# Refining a nanobody against a UpxY antiterminator

A methionine on one helix of the UpxY family transcription antiterminator from Marseilla massiliensis lies at the centre of the site studied here, with a lysine and an arginine close by. The binder is a 116-residue nanobody. All structures are computed, and every effect on binding is judged from those models rather than measured.

Target sequence: MCSVDDSVTALPNEESGERRQWFVLCDMKPVHAKLPAYKLLAMRGIVCFTPMHERVFTQGGKRRRELVPVVQDLLFARSTLSVLSPIIEATPTLRYRFVRNYHNRHMTVPDEEMERFMRAVNTADSPRYYRPDEITPAMLGRTVRIVGGPLDGYEGRLLKLRGTRTRRLLVELPNLLSVGVDVSPEYVEVV

Starting nanobody: QVQLQESGGGLVQAGGSLRLSCAASGNISSINIYGWYRQAPGKEREFVAGILDDDTEYADSVKGRFTISRDNAKNTVYLQMNSLKPEDTAVYYCAAGGINASYSYWGQGTQVTVSS

Structure prediction before any mutation:
């Protein structure tokens, strides 16, 4: 079921333990836990990423703003197995995700794909996130290339939007998470 | 650009206490994580303690003996070191960074020597 493409190349096995990779992790803590994994890893100096958004709530009669993960249990960490595994072993609520049907293969994201996704997220003013099951074929428009602007060189499918001149490019981490990013029509080239 | 300056290091007898300070200056508005690392001769730099908002994290070897704290008004981070052991002898470095980033800024280090 899970694809293992490009695993047949001459590249080092992901199981070596000394290769820096983007691991996909699961944080099993409840939404309002005091120490979510992204804070724990960040304090330990592990490069990590999870899409964040502001949550506005009332506390003590005053409005408060808090950055929280968009996807509760999804977290990415760039490290080696030798550095990351001891931390995970000491943290009962934190787990590696594994490739489906290959429980000994850690789920990872290639650096290029992760950097491409993070740049799209960081560029967006109002990013819209989609889980894989939230995207249907009916939502997808033409394949385009972006020529110019902060997303120059990006290729992907547009999301179909009605009644607007705004174009929204879908940038994907396959089978994990996608982000819709507004792009100016003048930068869009149909391919 | 962020600058970090450690102070408070020195020589202390085993069982003693010492308090390290790290003053942050410059463009610190994007800094929300502070940490302490240490490096003994011939060893790799290792994590000691970190602080993010009100949350703290400690290496197992110092848990219960060291306390990290922060004074936001002074832009200063502290490491209170109690029950010091000769194994704690090292150069201690202050580090700072942001969420979704590794520690990007480092101090020059301050020597802590624990004699028996």
């Amino acid at each position: 079921m899970c694809s293992v493409d490009d695993s047949v190349t001459a590249l080092p096995n992901e199981e070596s333990g000394e290769r820096r990779q983007w691991f996909v992790l699961c944080d099993m803590k409840p939404v309002h836990a005091k120490l979510p994994a992204y804070k724990l890893l960040a304090m330990r100096g592990i490069v990590c990423f999870t899409p964040m958004h502001e949550r506005v709530f009332t506390q003590g009669g005053k409005r408060r703003r808090e950055l929280v993960p968009v996807v509760q249990d999804l977290l990415f960490a760039r490290s080696t197995l030798s550095v990351l595994s001891p931390i995970i072993e000491a943290t009962p609520t934190l787990r590696y995700r594994f490739v489906r049907n290959y429980h000994n293969r850690h789920m990872t994201v290639p650096d290029e794909e992760m950097e491409r996704f993070m740049r799209a997220v960081n560029t967006a003013d109002s990013p819209r996130y989609y889980r894989p099951d939230e995207i249907t074929p009916a939502m997808l428009g033409r394949t385009v290339r972006i020529v110019g602007g902060p997303l120059d060189g990006y290729e992907g499918r547009l999301l179909k939007l009605r009644g607007t001149r705004t174009r929204r490019l879908l940038v994907e981490l396959p089978n994990l998470l996608s982000v819709g990013v507004d792009v100016s029509p003048e930068y869009v080239e149909v391919v | 650009q962020v600058q970090l300056q450690e102070s408070g290091g020195g020589l202390v007898q085993a069982g003693g206490s010492l308090r390290l300070s790290c003053a942050a200056s410059g463009n610190i508005s994007s800094i929300n994580i502070y940490g302490w690392y240490r490096q003994a001769p011939g060893k790799e730099r290792e994590f000691v303690a970190g602080i993010l908002d009100d949350d703290t994290e400690y290496a197992d070897s110092v848990k219960g003996r060291f306390t990290i704290s922060r004074d936001n008004a002074k832009n200063t981070v502290y490491l209170q070191m109690n029950s010091l052991k000769p194994e704690d002898t090292a150069v201690y470095y202050c580090a700072a960074g942001g969420i979704n980033a590794s520690y990007s800024y480092w101090g020059q280090g301050t020597q802590v020597t624990v004699s028996s």

Numbering runs sequentially along each chain, with no antibody scheme. In the starting model, binder residues I33, F47, L52, D55, E57 and Y103 surround the target methionine, M43. Binder D53 and D55 form salt bridges with target K39, and binder E57 forms one with target R44. Binder Y37, Y58 and Y103 add hydrogen bonds.

Each round makes substitutions in the parent sequence, the best design up to that point, and is compared with it.

## Round 1: I33L + G50F + L52W + Y103S

The I33L + G50F + L52W + Y103S variant is predicted to bind far worse than the parent sequence, and the model finds no reliable placement for it. All four positions originally border target M43. Large rings at 50 and 52 may crowd the methionine, while serine at 103 removes a ring that covered it. Their separate effects are unknown.

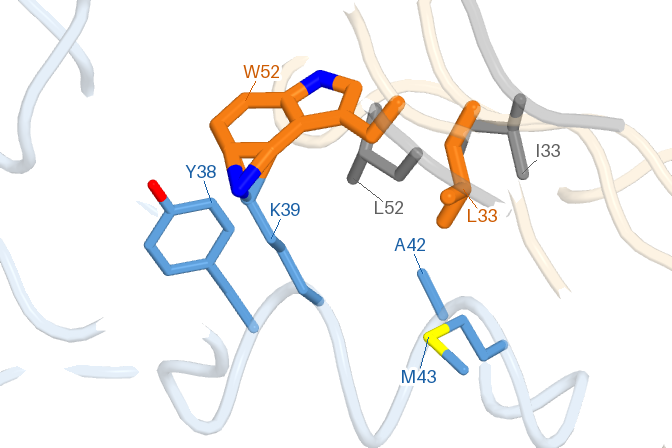
L52W and I33L near target Y38, K39, A42 and M43, with old side chains gray, new ones orange and target residues blue. In every panel, a dashed line is a polar contact in that particular model; the text counts only contacts that most of the models share.

## Round 2: T56K

Against the target, T56K is modelled to perform on par with the parent sequence, which stays in place. Threonine and lysine at this CDR2 position both only graze target M43, so the added charge probably has little to act on.

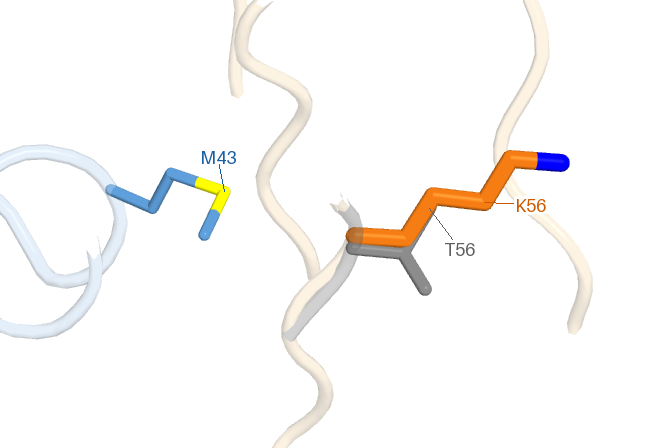
T56K beside target M43.

## Round 3: I33T + D55R

Given I33T + D55R, the model expects diminished binding. In CDR2, arginine at 55 gives up the salt bridge to target K39 and brings a positive charge close to target K34. In CDR1, threonine at 33 keeps contact with target M43 but loses A42. Charge repulsion is a plausible cause, though reduced packing may contribute.

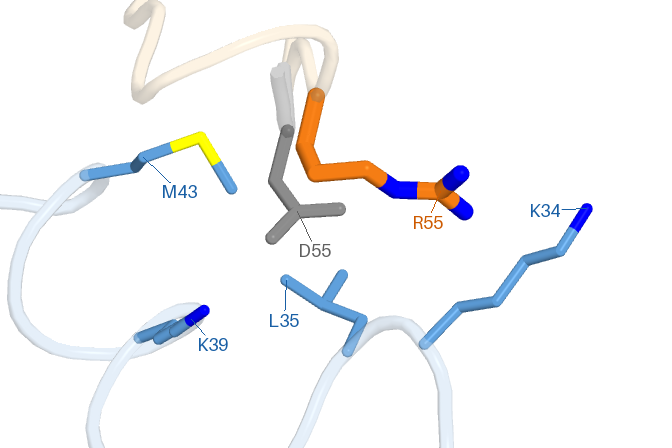
D55R with target K34, L35, K39 and M43.

## Round 4: E57A + Y58D + A59Q + S102L

Put simply, E57A + Y58D + A59Q + S102L makes the modelled binder stick less tightly. Alanine at 57 cannot form the salt bridge to target R44, the likeliest cost. Position 58 keeps its backbone hydrogen bond to R44, and 59 remains peripheral. In CDR3, L102 gains packing against target A42, G45, I46 and V47, but that does not rescue the combination.

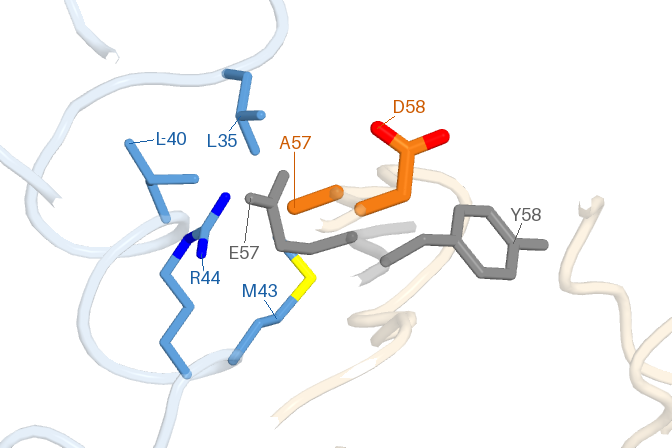
E57A and Y58D near target L35, L40, M43 and R44.

## Round 5: G50D + I51P

For this binder, G50D + I51P is predicted to hinder binding severely, and no trustworthy complex emerges. Both CDR2 positions originally skim target M43. Aspartate may force a charge against that nonpolar side chain, and proline may distort the binder's backbone.

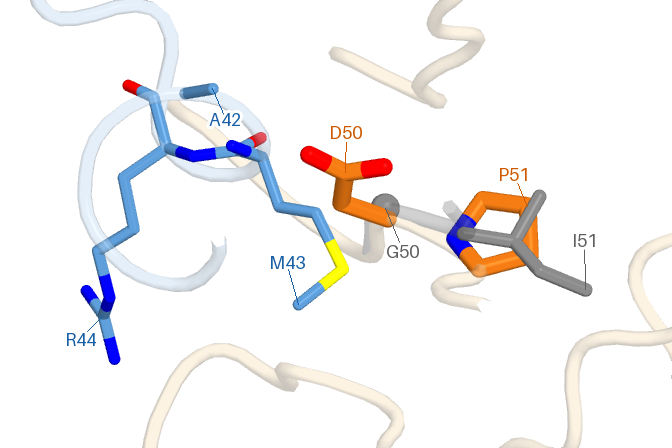
G50D and I51P, laid onto the parent's pose, near target A42, M43 and R44.

## Round 6: D55N + Y103W

Modelling suggests that, upon D55N + Y103W, the binder loses a great deal of affinity. Asparagine preserves the packing against target L35 and M43 but, being neutral, drops the salt bridge to K39. Tryptophan at 103, in CDR3, still meets target G45, yet loses both the tyrosine's packing on M43 and its hydrogen bond to the M43 backbone. Either change could account for the decline.

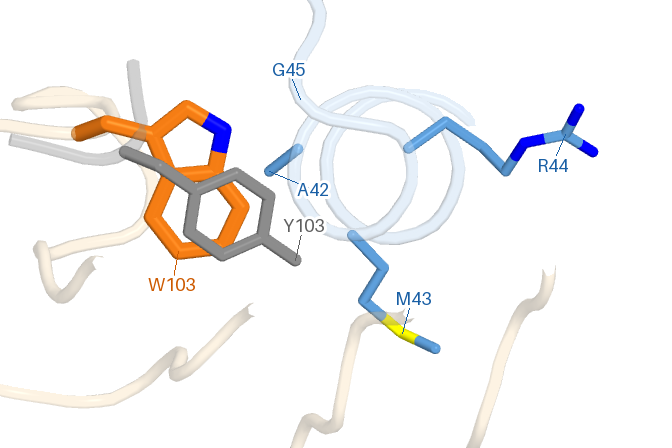
Y103W with target A42, M43, R44 and G45.

## Round 7: A101T + S102G

The predicted binding of the A101T + S102G variant is judged better, and it becomes the parent sequence. Neither new residue does more than brush target V47. The notable changes are nearby in CDR3: binder I99 now rests against target A42 and forms a backbone-to-backbone hydrogen bond with target C48, while binder N100 eases away from target F49. The pair may let the loop settle differently, perhaps through glycine's flexibility.

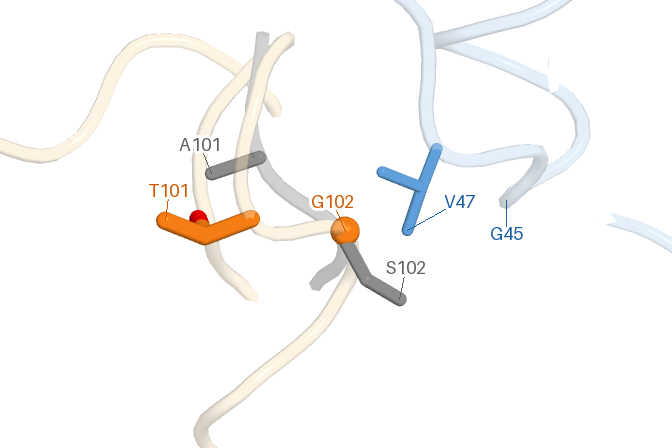
S102G and A101T near target G45 and V47.

## Round 8: Y103I

In the model, Y103I performs worse than the parent sequence. Isoleucine still contacts target G45, but loses the packing on M43 and has no hydroxyl to offer its backbone. Binder I33 also loses contact with M43. This lone substitution suggests that the position needs tyrosine's reach and polar tip as well as nonpolar bulk.

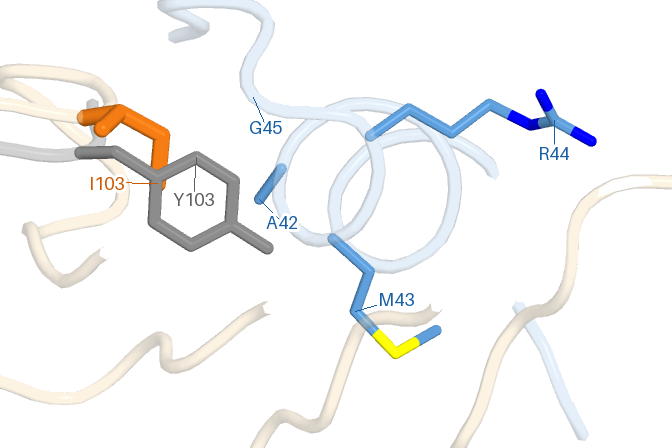
Y103I with target A42, M43, R44 and G45.

## Round 9: D55E + Y103N

With D55E + Y103N, the expected binding is weaker. Glutamate keeps the negative charge but makes no salt bridge to target K39, and binder D53 loses its bridge too. Asparagine at 103 leaves target M43 and hardly reaches G45, while binder I99 loses its hydrogen bond to target C48. Side-chain length may matter at 55, although losing Y103 could explain the outcome alone.

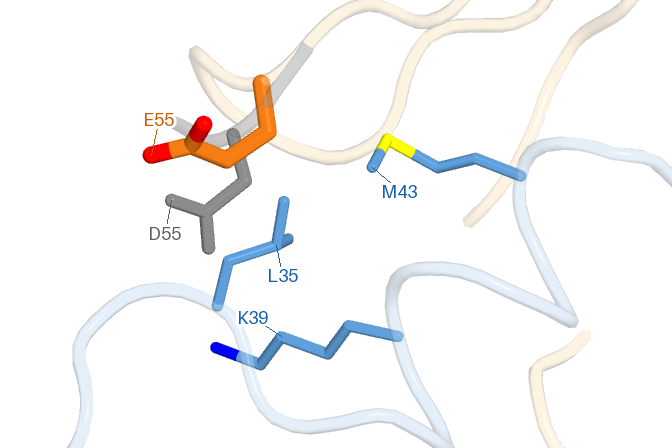
D55E with target L35, K39 and M43.

## Round 10: G50T

G50T makes the predicted complex hold together much less tightly. Threonine presses against target M43, which glycine only skimmed, but the surrounding contacts suffer. Binder I33 and framework F47 lose their packing on M43, and framework Y37 loses its hydrogen bond to the target R44 backbone. Glycine apparently leaves the space that the methionine needs.

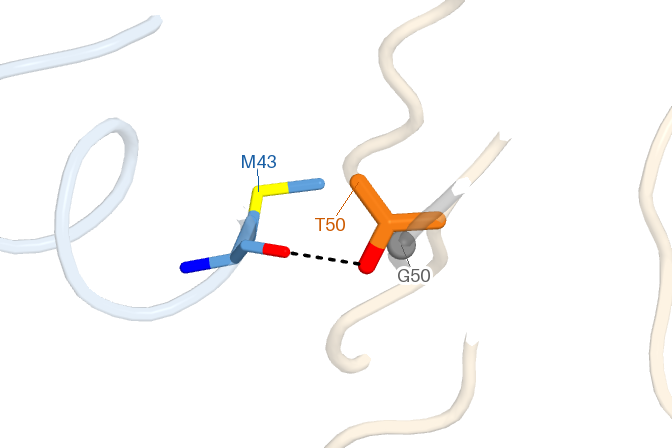
G50T beside target M43.

## Round 11: G50N + D55S

G50N + D55S is computed to hinder binding greatly. Asparagine at 50 contacts target M43 and hydrogen-bonds to its backbone, but binder F47 loses target M43 and R44, and binder Y37 again loses its hydrogen bond. Serine at 55 gives up target L35 and K39. The framework losses resemble those with G50T, which again points to crowding at 50.

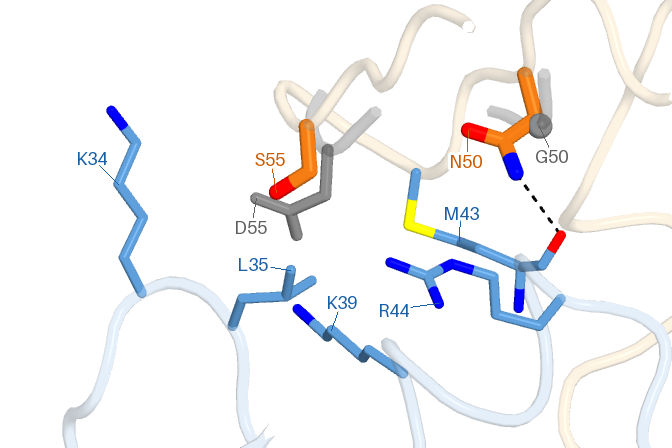
D55S and G50N near target K34, L35, K39, M43 and R44.

## Round 12: E57D + Y58I

Modelling suggests that the binder retains its affinity upon E57D + Y58I, and the parent sequence is kept. The shorter aspartate still forms a salt bridge with target R44, while position 58 loses its backbone hydrogen bond to that residue. Together with round 4, this suggests that the charge at 57 matters more than the bond at 58.

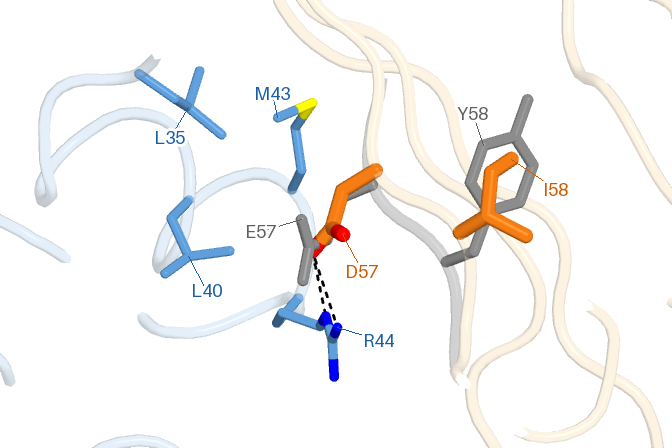
E57D and Y58I near target L35, L40, M43 and R44.

## Round 13: N100F

The N100F variant is judged to bind better in the model and is carried forward. Asparagine at this CDR3 position made only glancing contact with target V47, C48 and F49. Phenylalanine lies against target Y38, C48, F49 and M52, a largely nonpolar patch well suited to an aromatic ring. That packing seems to outweigh the loss of binder D53's salt bridge to target K39 and of binder I99's contacts with target A42 and C48.

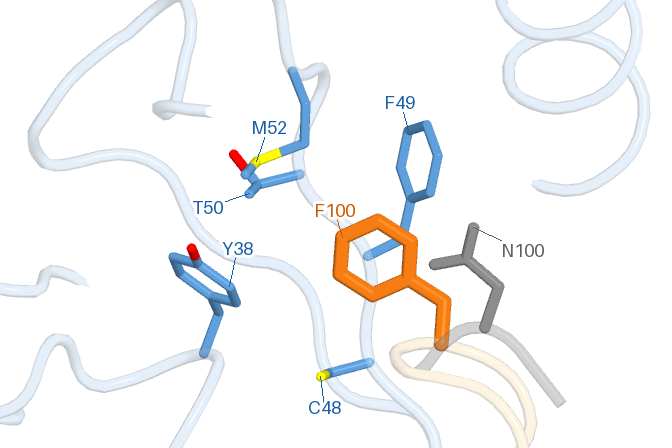
N100F with target Y38, C48, F49, T50 and M52.

## Round 14: T101V

T101V is predicted to perform on par with the parent sequence, so threonine stays. The two side chains are similar in shape and both merely graze target V47, suggesting that the hydroxyl contributes little.

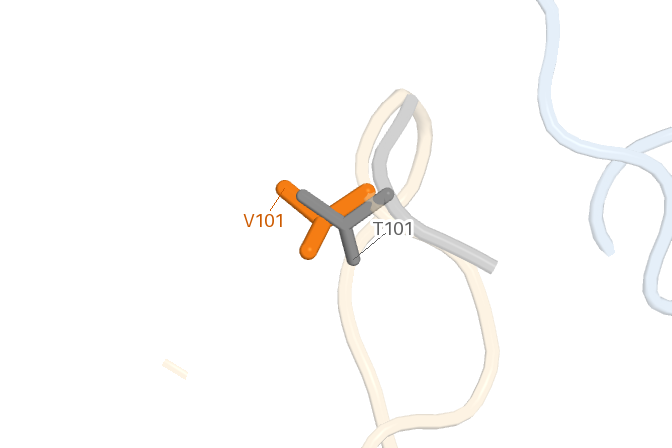
T101V, with no target residue close enough to be drawn.

## Round 15: I33L + G50Y + I99T + G102L

Given I33L + G50Y + I99T + G102L, the model expects greatly diminished binding and cannot settle on a pose. Tyrosine at 50 fits the pattern of crowding around target M43. However, the variant also alters I33, which lay against target A42 and M43, I99, which met target Y38, and the CDR3 glycine, so the cause is not isolated.

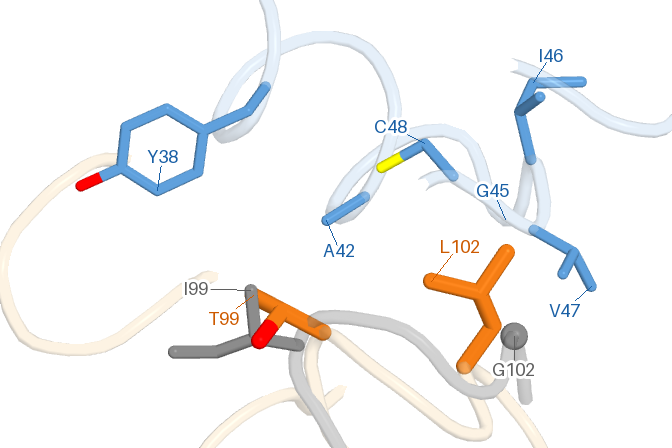
I99T and G102L, laid onto the parent's pose, near target Y38, A42, G45, I46, V47 and C48.

## Round 16: I28T + N32D + I33V + I99V

I28T + N32D + I33V + I99V makes the modelled binder stick more tightly, and all four substitutions are kept. The smaller valines preserve the earlier contacts, V33 with target A42 and M43, and V99 with target Y38. CDR1 positions 28 and 32 make no steady contact before or after. Binder D53 regains its salt bridge to target K39, which may help, but the contacts do not reveal which substitution is responsible.

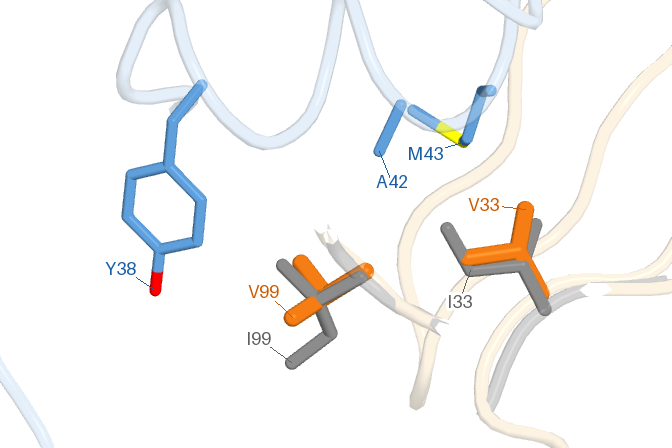
I33V and I99V near target Y38, A42 and M43.

## The resulting design

The round 16 variant is the best overall, with a confidently modelled interface and far better predicted binding than the start. It carries I28T + N32D + I33V + I99V + N100F + A101T + S102G.

Final nanobody: QVQLQESGGGLVQAGGSLRLSCAASGNTSSIDVYGWYRQAPGKEREFVAGILDDDTEYADSVKGRFTISRDNAKNTVYLQMNSLKPEDTAVYYCAAGGVFTGYSYWGQGTQVTVSS

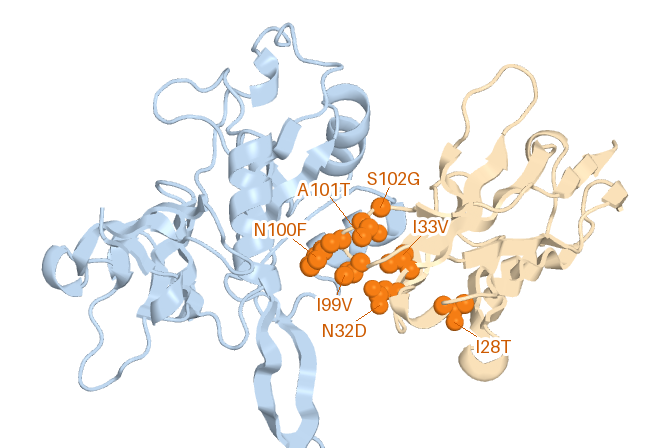
The whole final complex, with the target pale blue, the binder pale orange and side chains that differ from the start as orange spheres.

## What this target wants from a binder

The predictions favor a roomy, mostly nonpolar pocket for target M43, lined by binder V33, F47 and L52, with glycine at 50. They favor tyrosine at 103, which covers the methionine and hydrogen-bonds to its backbone. The best model also keeps binder Y37 bonded to the target R44 backbone.

Around the pocket, they favor acidic side chains facing the target's positive charges: aspartates at 53 and 55 for K39, and glutamate or aspartate at 57 for R44. In CDR3, they favor phenylalanine at 100 against target Y38, C48, F49 and M52, where the final model also shows a backbone hydrogen bond to C48. Positions 56 and 101 tolerate the substitutions tested.

The models argue against adding a side chain at 50, replacing Y103, or disturbing the acids' salt bridges, though positions 55 and 57 were changed only in combination. A new contact appears to be worth little if it pushes the binder's other residues away from target M43 and R44.